The target was cilia and flagella associated protein 20.

Target sequence: MFKNTFQSGFLSILYSIGSKPLQIWDKKVRNGHIKRITDNDIHSLVLEVEGTNVSTTYITCPADPKKTLGIKLPFLVMIIKNLKKYFTFEVQVLDDKNVRRRFRASNYQSTTRVKPFICTMPMRLDDGWNQIQFNLSDFTRRAYGTNYIETLRVQIHANCRIRRVYFSDRLYAEDELPAEFKLYLPVQNQKAKQNKVCKRL

Starting minibinder: LSEEERRAVEEARAFFERYGGKDFDVDIVPGLEFRRRFGFRDPRLRNPNVYVVYARLRPEPPGAPPFSAAILAREESQ

In silico complex, binder last:
């Protein structure tokens, strides 16, 4: 008998090079744009989410507001570029008390604030491209004293460039990932090629 | 495919349908074959009892990297 078929390995929900990178997403735009462009730092196509108001320009997954993801993998990983502007994202999870909890991270929040249904927290991005890793089980336990069950929705607001968003069963070392999951596409194993530093939250 | 493998593929397809997407091809291969084809270095892929159920976006060309993958271990039931 096979064990759980989707609860080990990885599960992508966005890849900027794919033929339809927003296939499972909906988008909202007000005074901004969401478009695929070539990024000069990595020489590859990325999705740019840019707007003057972070709250009104975003992408959200699943596209249907009545649906949920149901992803049980505990690590959410985002490969995103800092645009030196305000940036926000949200993830909604279900805990073992059957409560929907939202985690909102932004680069303009100074302190963590925990409310019954939403936890807001600061996040700082390094210059350039970042690998952002969230241990959703850890955040759920630390914020609410409850166990993470699954992810219901991911929402990414202005302002950033996005390479890939995926869930995983563990954190992978850079050399464990295929080229398509890395920040830079390796042509060869060149020593001079600089890897972007993974940023913890 | 064995009955267990067919069920694993069907469960994988149902999982991707929950994303609202119908444009995925779901396949299953031994872990060593997945490692060879796609360059993943996960140590679990060296186990001969490990299979990978993976998804590719239709209509990506043949050999396109997987959109997603799940590493499965066959139960060594007696």
């Amino acid at each position: 008998m096979f064990k759980n078929t989707f609860q080990s390995g990885f599960l992508s929900i966005l890849y900027s090079i794919g033929s339809k990178p927003l296939q499972i997403w909906d988008k909202k735009v007000r005074n901004g744009h969401i478009k695929r462009i070539t990024d000069n730092d990595i020489h590859s196509l990325v999705l740019e989410v840019e707007g003057t108001n972070v709250s009104t320009t975003y992408i959200t997954c699943p596209a249907d507001p009545k649906k949920t993801l149901g992803i049980k993998l505990p690590f959410l990983v985002m490969i995103i570029k800092n645009l030196k502007k305000y940036f926000t994202f949200e993830v909604q999870v279900l805990d073992d008390k059957n409560v929907r909890r939202r985690f909102r991270a932004s680069n303009y929040q100074s302190t963590t604030r925990v409310k019954p249904f939403i936890c807001t927290m600061p996040m700082r991005l390094d210059d350039g491209w970042n690998q952002i890793q969230f241990n959703l089980s850890d955040f759920t336990r630390r914020a609410y004293g409850t166990n993470y069950i699954e992810t219901l929705r991911v929402q990414i607001h202005a302002n950033c460039r996005i390479r890939r968003v995926y869930f995983s069963d563990r954190l992978y070392a850079e050399d464990e990932l295929p080229a398509e999951f890395k920040l830079y596409l390796p042509v060869q194993n060149q020593k001079a090629k600089q890897n972007k530093v993974c940023k913890r939250l | 495919l064995s009955e267990e493998e067919r069920r694993a593929v069907e469960e994988a397809r149902a999982f991707f349908e929950r994303y609202g997407g119908k444009d995925f091809d779901v396949d299953i291969v031994p872990g060593l074959e997945f490692r060879r084809r796609f360059g993943f270095r996960d140590p679990r892929l060296r186990n001969p009892n490990v299979y990978v159920v993976y998804a590719r976006l239709r209509p990506e060309p043949p050999g396109a990297p997987p959109f997603s993958a799940a590493i499965l271990a066959r139960e060594e039931s007696q």

All structures and outcomes here were computed, and none was tested at the bench.

Round 1 put Y19→L into the starting design, the initial reference, and predicted affinity fell sharply. Y19, in the binder's first helix, had rested against target I24, whereas the variant could not be placed reliably on the target. In this background, the smaller leucine may have left too little contact there.

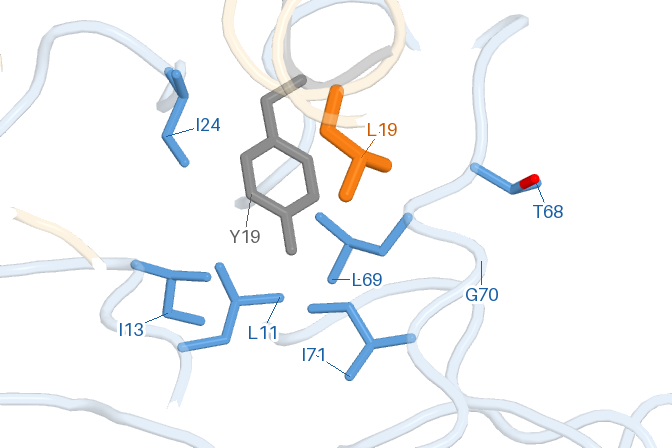
Y19→L overlaid on the reference pose, with the old side chain gray, the new one orange and target residues, including I24 and L69, blue. The close-ups each come from a single predicted structure, whose polar contacts are dashed; the text goes by what most predictions agree on, which may be fewer bonds.

Round 2, F16→L + Y19→L, was far inferior by the score. F16, in the same helix, had made no consistent target contact, and no credible complex emerged. Since Y19→L alone had caused a large drop, this said little about F16→L.

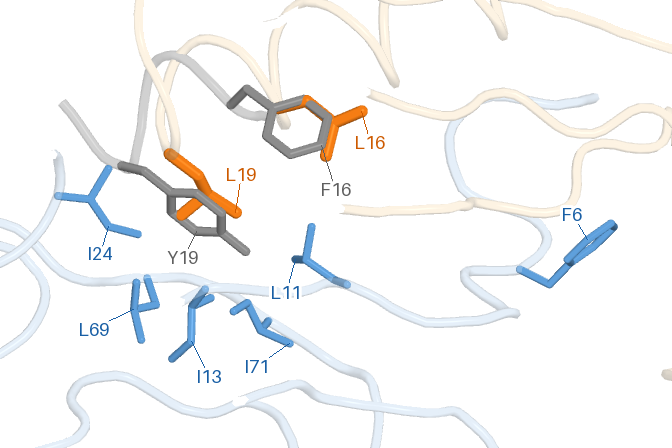
F16→L + Y19→L with target F6, L11, I24 and L69.

With F40→N in round 3, the binder was predicted to bind much more weakly. Loop residue F40 had nestled among target F10, L177, P178 and F181. A small polar amide was probably a poor partner for that greasy patch, and the binding mode became uncertain.

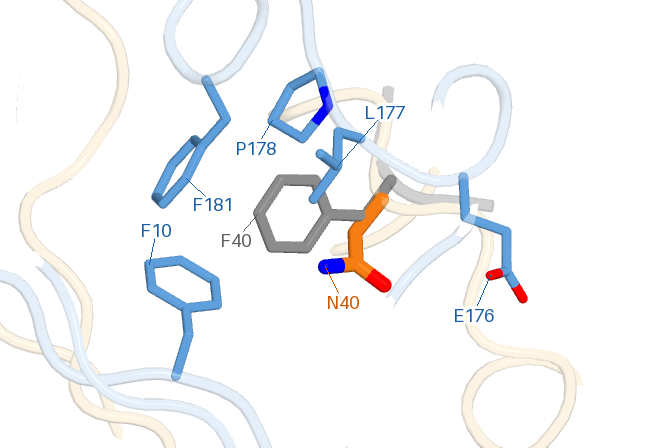
F40→N overlaid on the reference pose, near target F10, L177, P178 and F181.

Round 4 tried Y51→S + A69→Y, and predicted affinity fell. Y51, in the binder's second strand, had lacked a regular partner, while A69, in the third, had touched target F10 and paired with its backbone. Tyrosine might have crowded that pairing, but without a dependable structure or separate tests, neither substitution could be blamed.

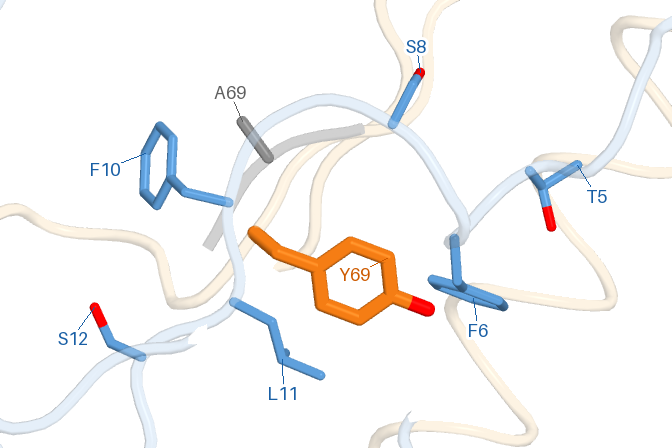
A69→Y overlaid on the reference pose, beside target S8, F10 and L11.

In round 5, F15→L + F16→L + E60→D was far inferior by the score. Neither helix phenylalanine had steadily engaged the target, while loop residue E60 had hydrogen-bonded to target S19. The variant had no trustworthy placement, and the contacts left the cause open.

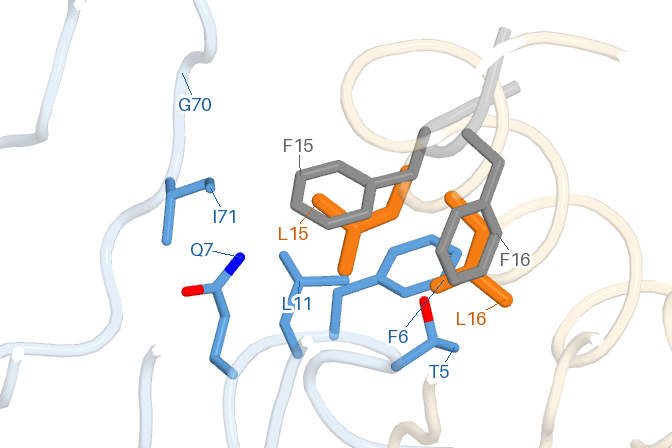
F15→L + F16→L overlaid on the reference pose, with target F6, Q7 and L11.

Round 6 combined G21→F + S68→Y + A73→E, and predicted affinity rose sharply. Loop residue G21 had only grazed target Q23, whereas phenylalanine lay against target I24. In the third strand, Y68 kept serine's contact with target L11, traded a hydrogen bond to the target backbone at S12 for one at F6, and also leaned on F6. Farther along, where A73 had lacked a stable contact, E73 formed a salt bridge with target K3 and backbone hydrogen bonds to K3 and N4.

Added nonpolar contact and a hold on the target's N-terminal segment plausibly both helped, though no single substitution could take the credit. This became the reference.

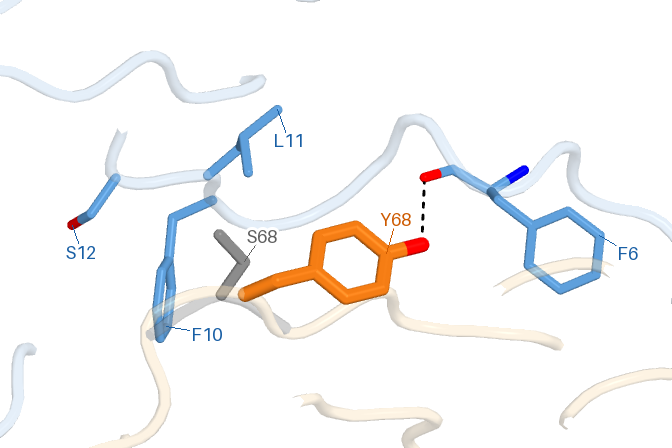
S68→Y with target F6, F10, L11 and S12.

The round 7 variant, K22→S + F40→K, was predicted to bind far more weakly. Loop residue K22 had bonded to target Q23 through its backbone, and F40 had covered target F10, Y172, L177 and P178. No reliable complex was obtained. Given round 3, a charge on that hydrophobic patch was the likelier problem.

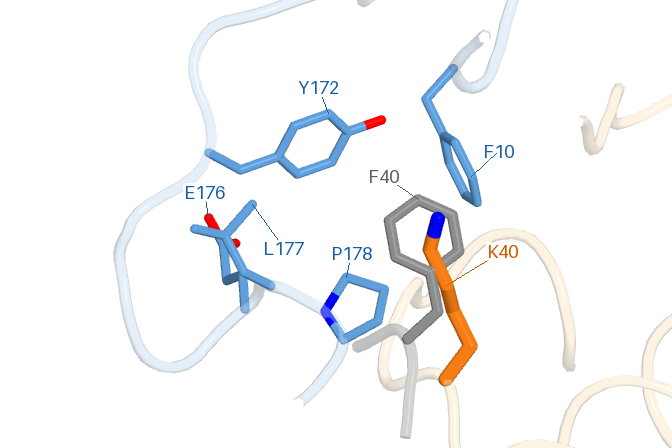
F40→K with target F10, Y172, L177 and P178.

P65→K, in round 8, left predicted affinity essentially unchanged. The loop proline had touched target P178, E180 and F181. Lysine retained the first two contacts but made no salt bridge with E180, so the nearby opposite charge apparently added little. The reference stayed.

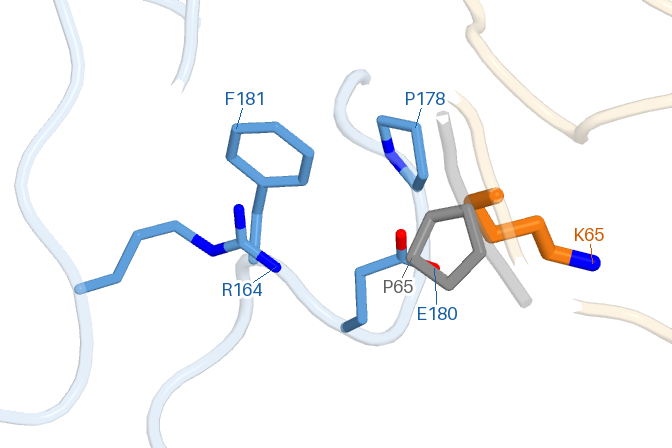
P65→K with target R164, P178, E180 and F181.

Round 9, R44→K + Y68→V, sent predicted affinity steeply down. Loop residue R44 had formed a salt bridge with target D169 and a hydrogen bond to target Y172, and Y68 had engaged target F6 and L11. Lysine has fewer hydrogen-bonding options than arginine, and valine lacks tyrosine's reach and hydroxyl. Either could have mattered, but the variant's placement was too uncertain to tell.

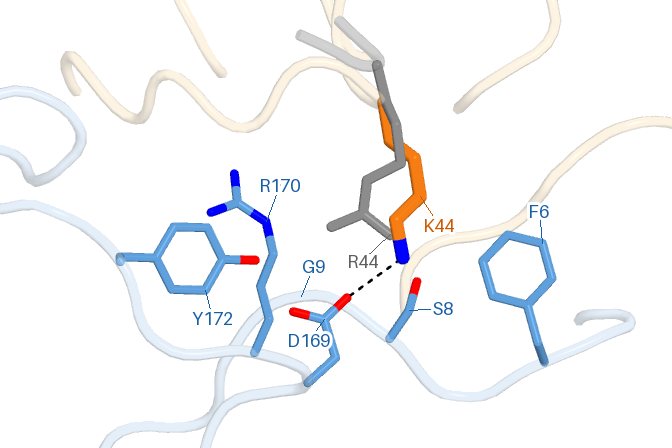
R44→K with target D169, R170 and Y172.

In round 10, E60→P was about level by the score and was not kept. Proline gave up the loop's hydrogen bond to the backbone of target S19 without a replacement, suggesting that this bond had contributed little.

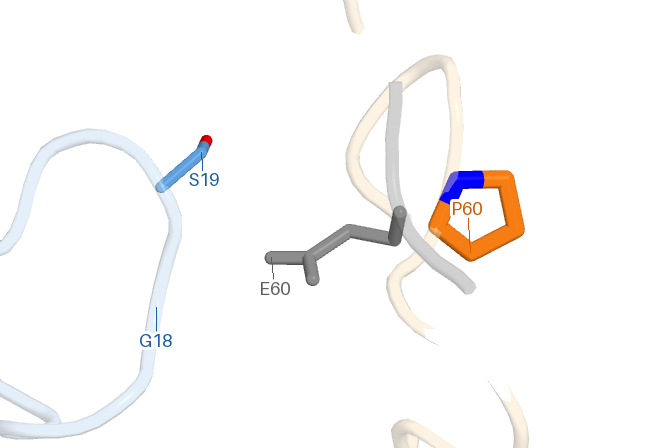
E60→P with target G18 and S19.

Round 11 tested F15→H, which was predicted to bind much more weakly. In this reference F15 had rested on target Q7, while the histidine variant found no convincing fit. A more polar ring seemed poorly suited to this face of the helix.

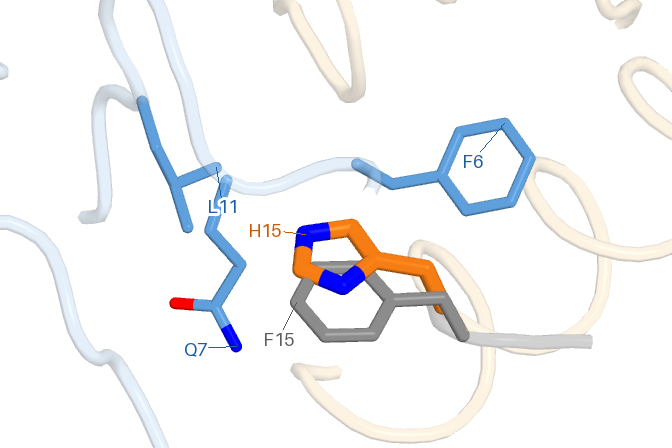
F15→H overlaid on the reference pose, near target F6, Q7 and L11.

Y19→L + E75→Q, in round 12, was superior by the score and became the reference. L19 stayed against target L69 but lost tyrosine's hydrogen bond to its backbone. Loop residue Q75 kept the backbone pairing with target M1 and contact with target K3, though it no longer packed against M1. Meanwhile, binder R18 gained hydrogen bonds to the target backbone at T68 and L69.

Why the contrast with round 1? F21 had since taken up the contact with target I24, perhaps making the tyrosine dispensable. The gain could also have come from E75→Q.

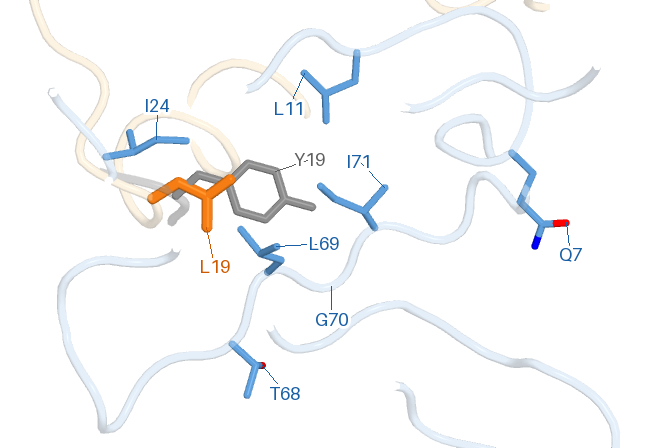
Y19→L with target I24, T68, L69 and G70.

Round 13 brought A8→F + R41→Y, with little change in predicted affinity. In the first helix, A8 had merely brushed target F2. Phenylalanine reached both target F2 and F6, but binder I28 lost its contact with F2, possibly offsetting the gain. Loop position 41 kept its contact and backbone pairing with target E176, which evidently did not require arginine. Neither substitution was retained.

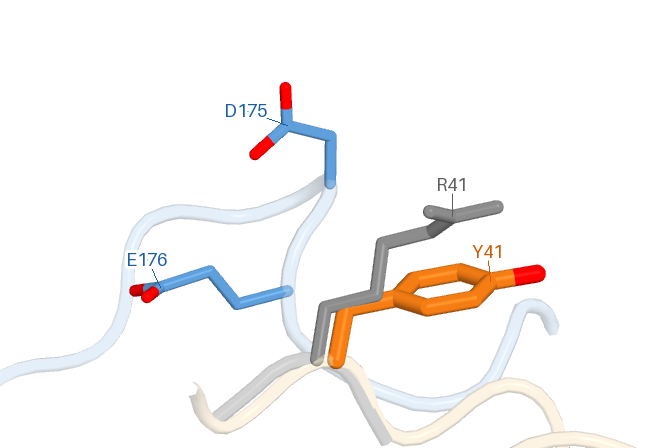
R41→Y with target D175 and E176.

With A12→F + F15→Y in round 14, predicted affinity fell a long way. A12 had sat against target F6, and F15 against target F6 and G70. The binder shifted, leaving F12 without a steady partner and Y15 contacting target F2, S12 and Q23. Helix residues E4, E11 and R18 lost contacts too. The added bulk or hydroxyl may have been incompatible with the earlier fit.

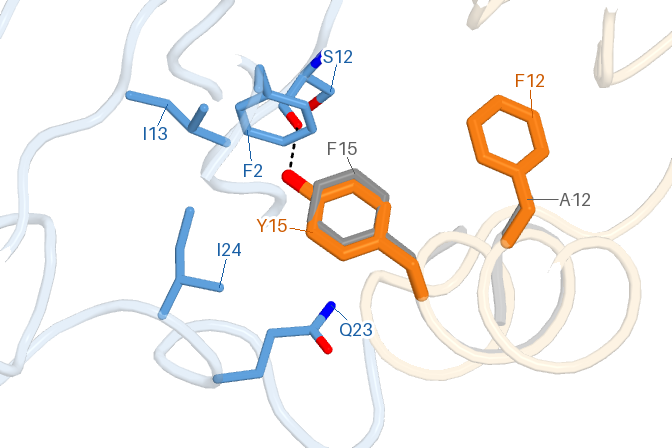
A12→F + F15→Y with the old binder overlaid on the new pose, near target F2, S12 and Q23.

The round 15 variant, F16→L, was predicted to bind more tightly and became the reference. F16 had pressed against target L11, which leucine only skimmed, but neighbouring F15 gained contacts with target Q7 and L11. The smaller side chain may have let F15 settle better. In rounds 2 and 5, the other substitutions or the different background could have hidden this benefit.

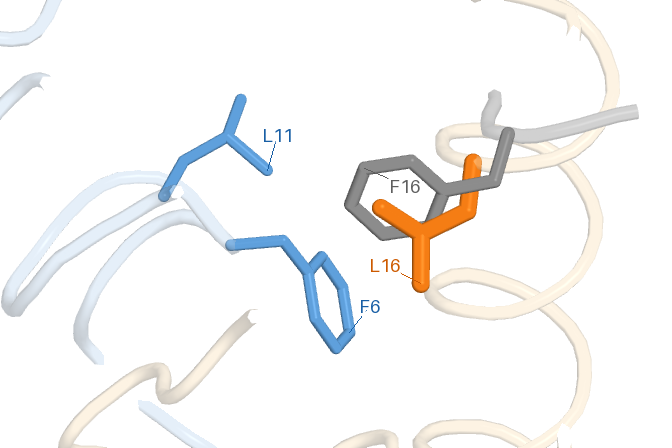
F16→L with target F6 and L11.

In round 16, F15→L + Y51→I was roughly equal by the score and was not adopted. Where F15 had packed against target Q7 and L11, leucine made only glancing contact with target F6 and Q7. Position 51 stayed against target F2, and binder E73 regained its salt bridge with target K3, perhaps compensating.

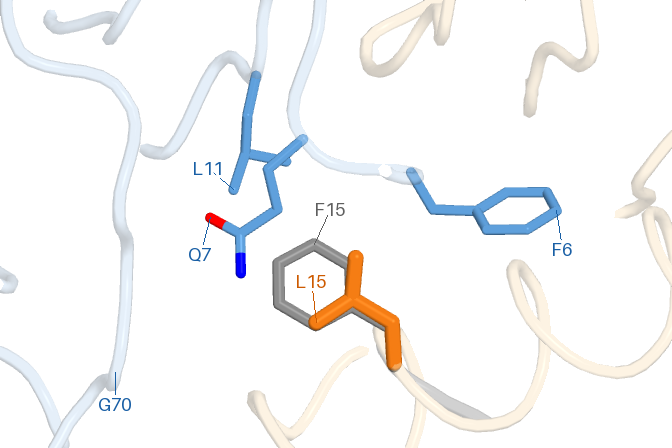
F15→L with target F6, Q7, L11 and G70.

The best design was that of round 15, far superior to the start by the score and with a confidently modelled interface. It carried F16→L + Y19→L + G21→F + S68→Y + A73→E + E75→Q.

Final sequence: LSEEERRAVEEARAFLERLGFKDFDVDIVPGLEFRRRFGFRDPRLRNPNVYVVYARLRPEPPGAPPFYAAILERQESQ

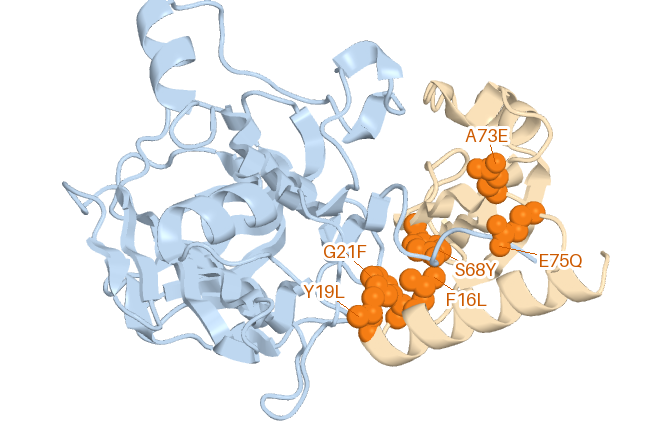
The final complex, with the target pale blue, the binder pale orange and side chains that differ from the start as orange spheres.

Overall, the predictions favored a binder strand whose positions 67, 69 and 71 paired with the target backbone at S12, F10 and S8, flanked by hydrophobic contacts. The best-supported side chains were phenylalanine at 40, on the target patch around F10, L177 and P178, a nonpolar residue at 15, and leucine at 16 in the later background. Aromatics at 21 and 68, facing target I24 and L11, were favored as a set with E73, as was L19 with Q75 once that set was present. Binder D42 and R44 supplied salt bridges to target R170 and D169, though neither was tested alone.

Binder positions 8, 41, 60 and 65 tolerated some change without benefit. The predictions argued against polar or charged residues at 40, histidine at 15 and shrinking Y19 in the starting background. Less certainly, they also disfavored bulky replacements for A12 and A69.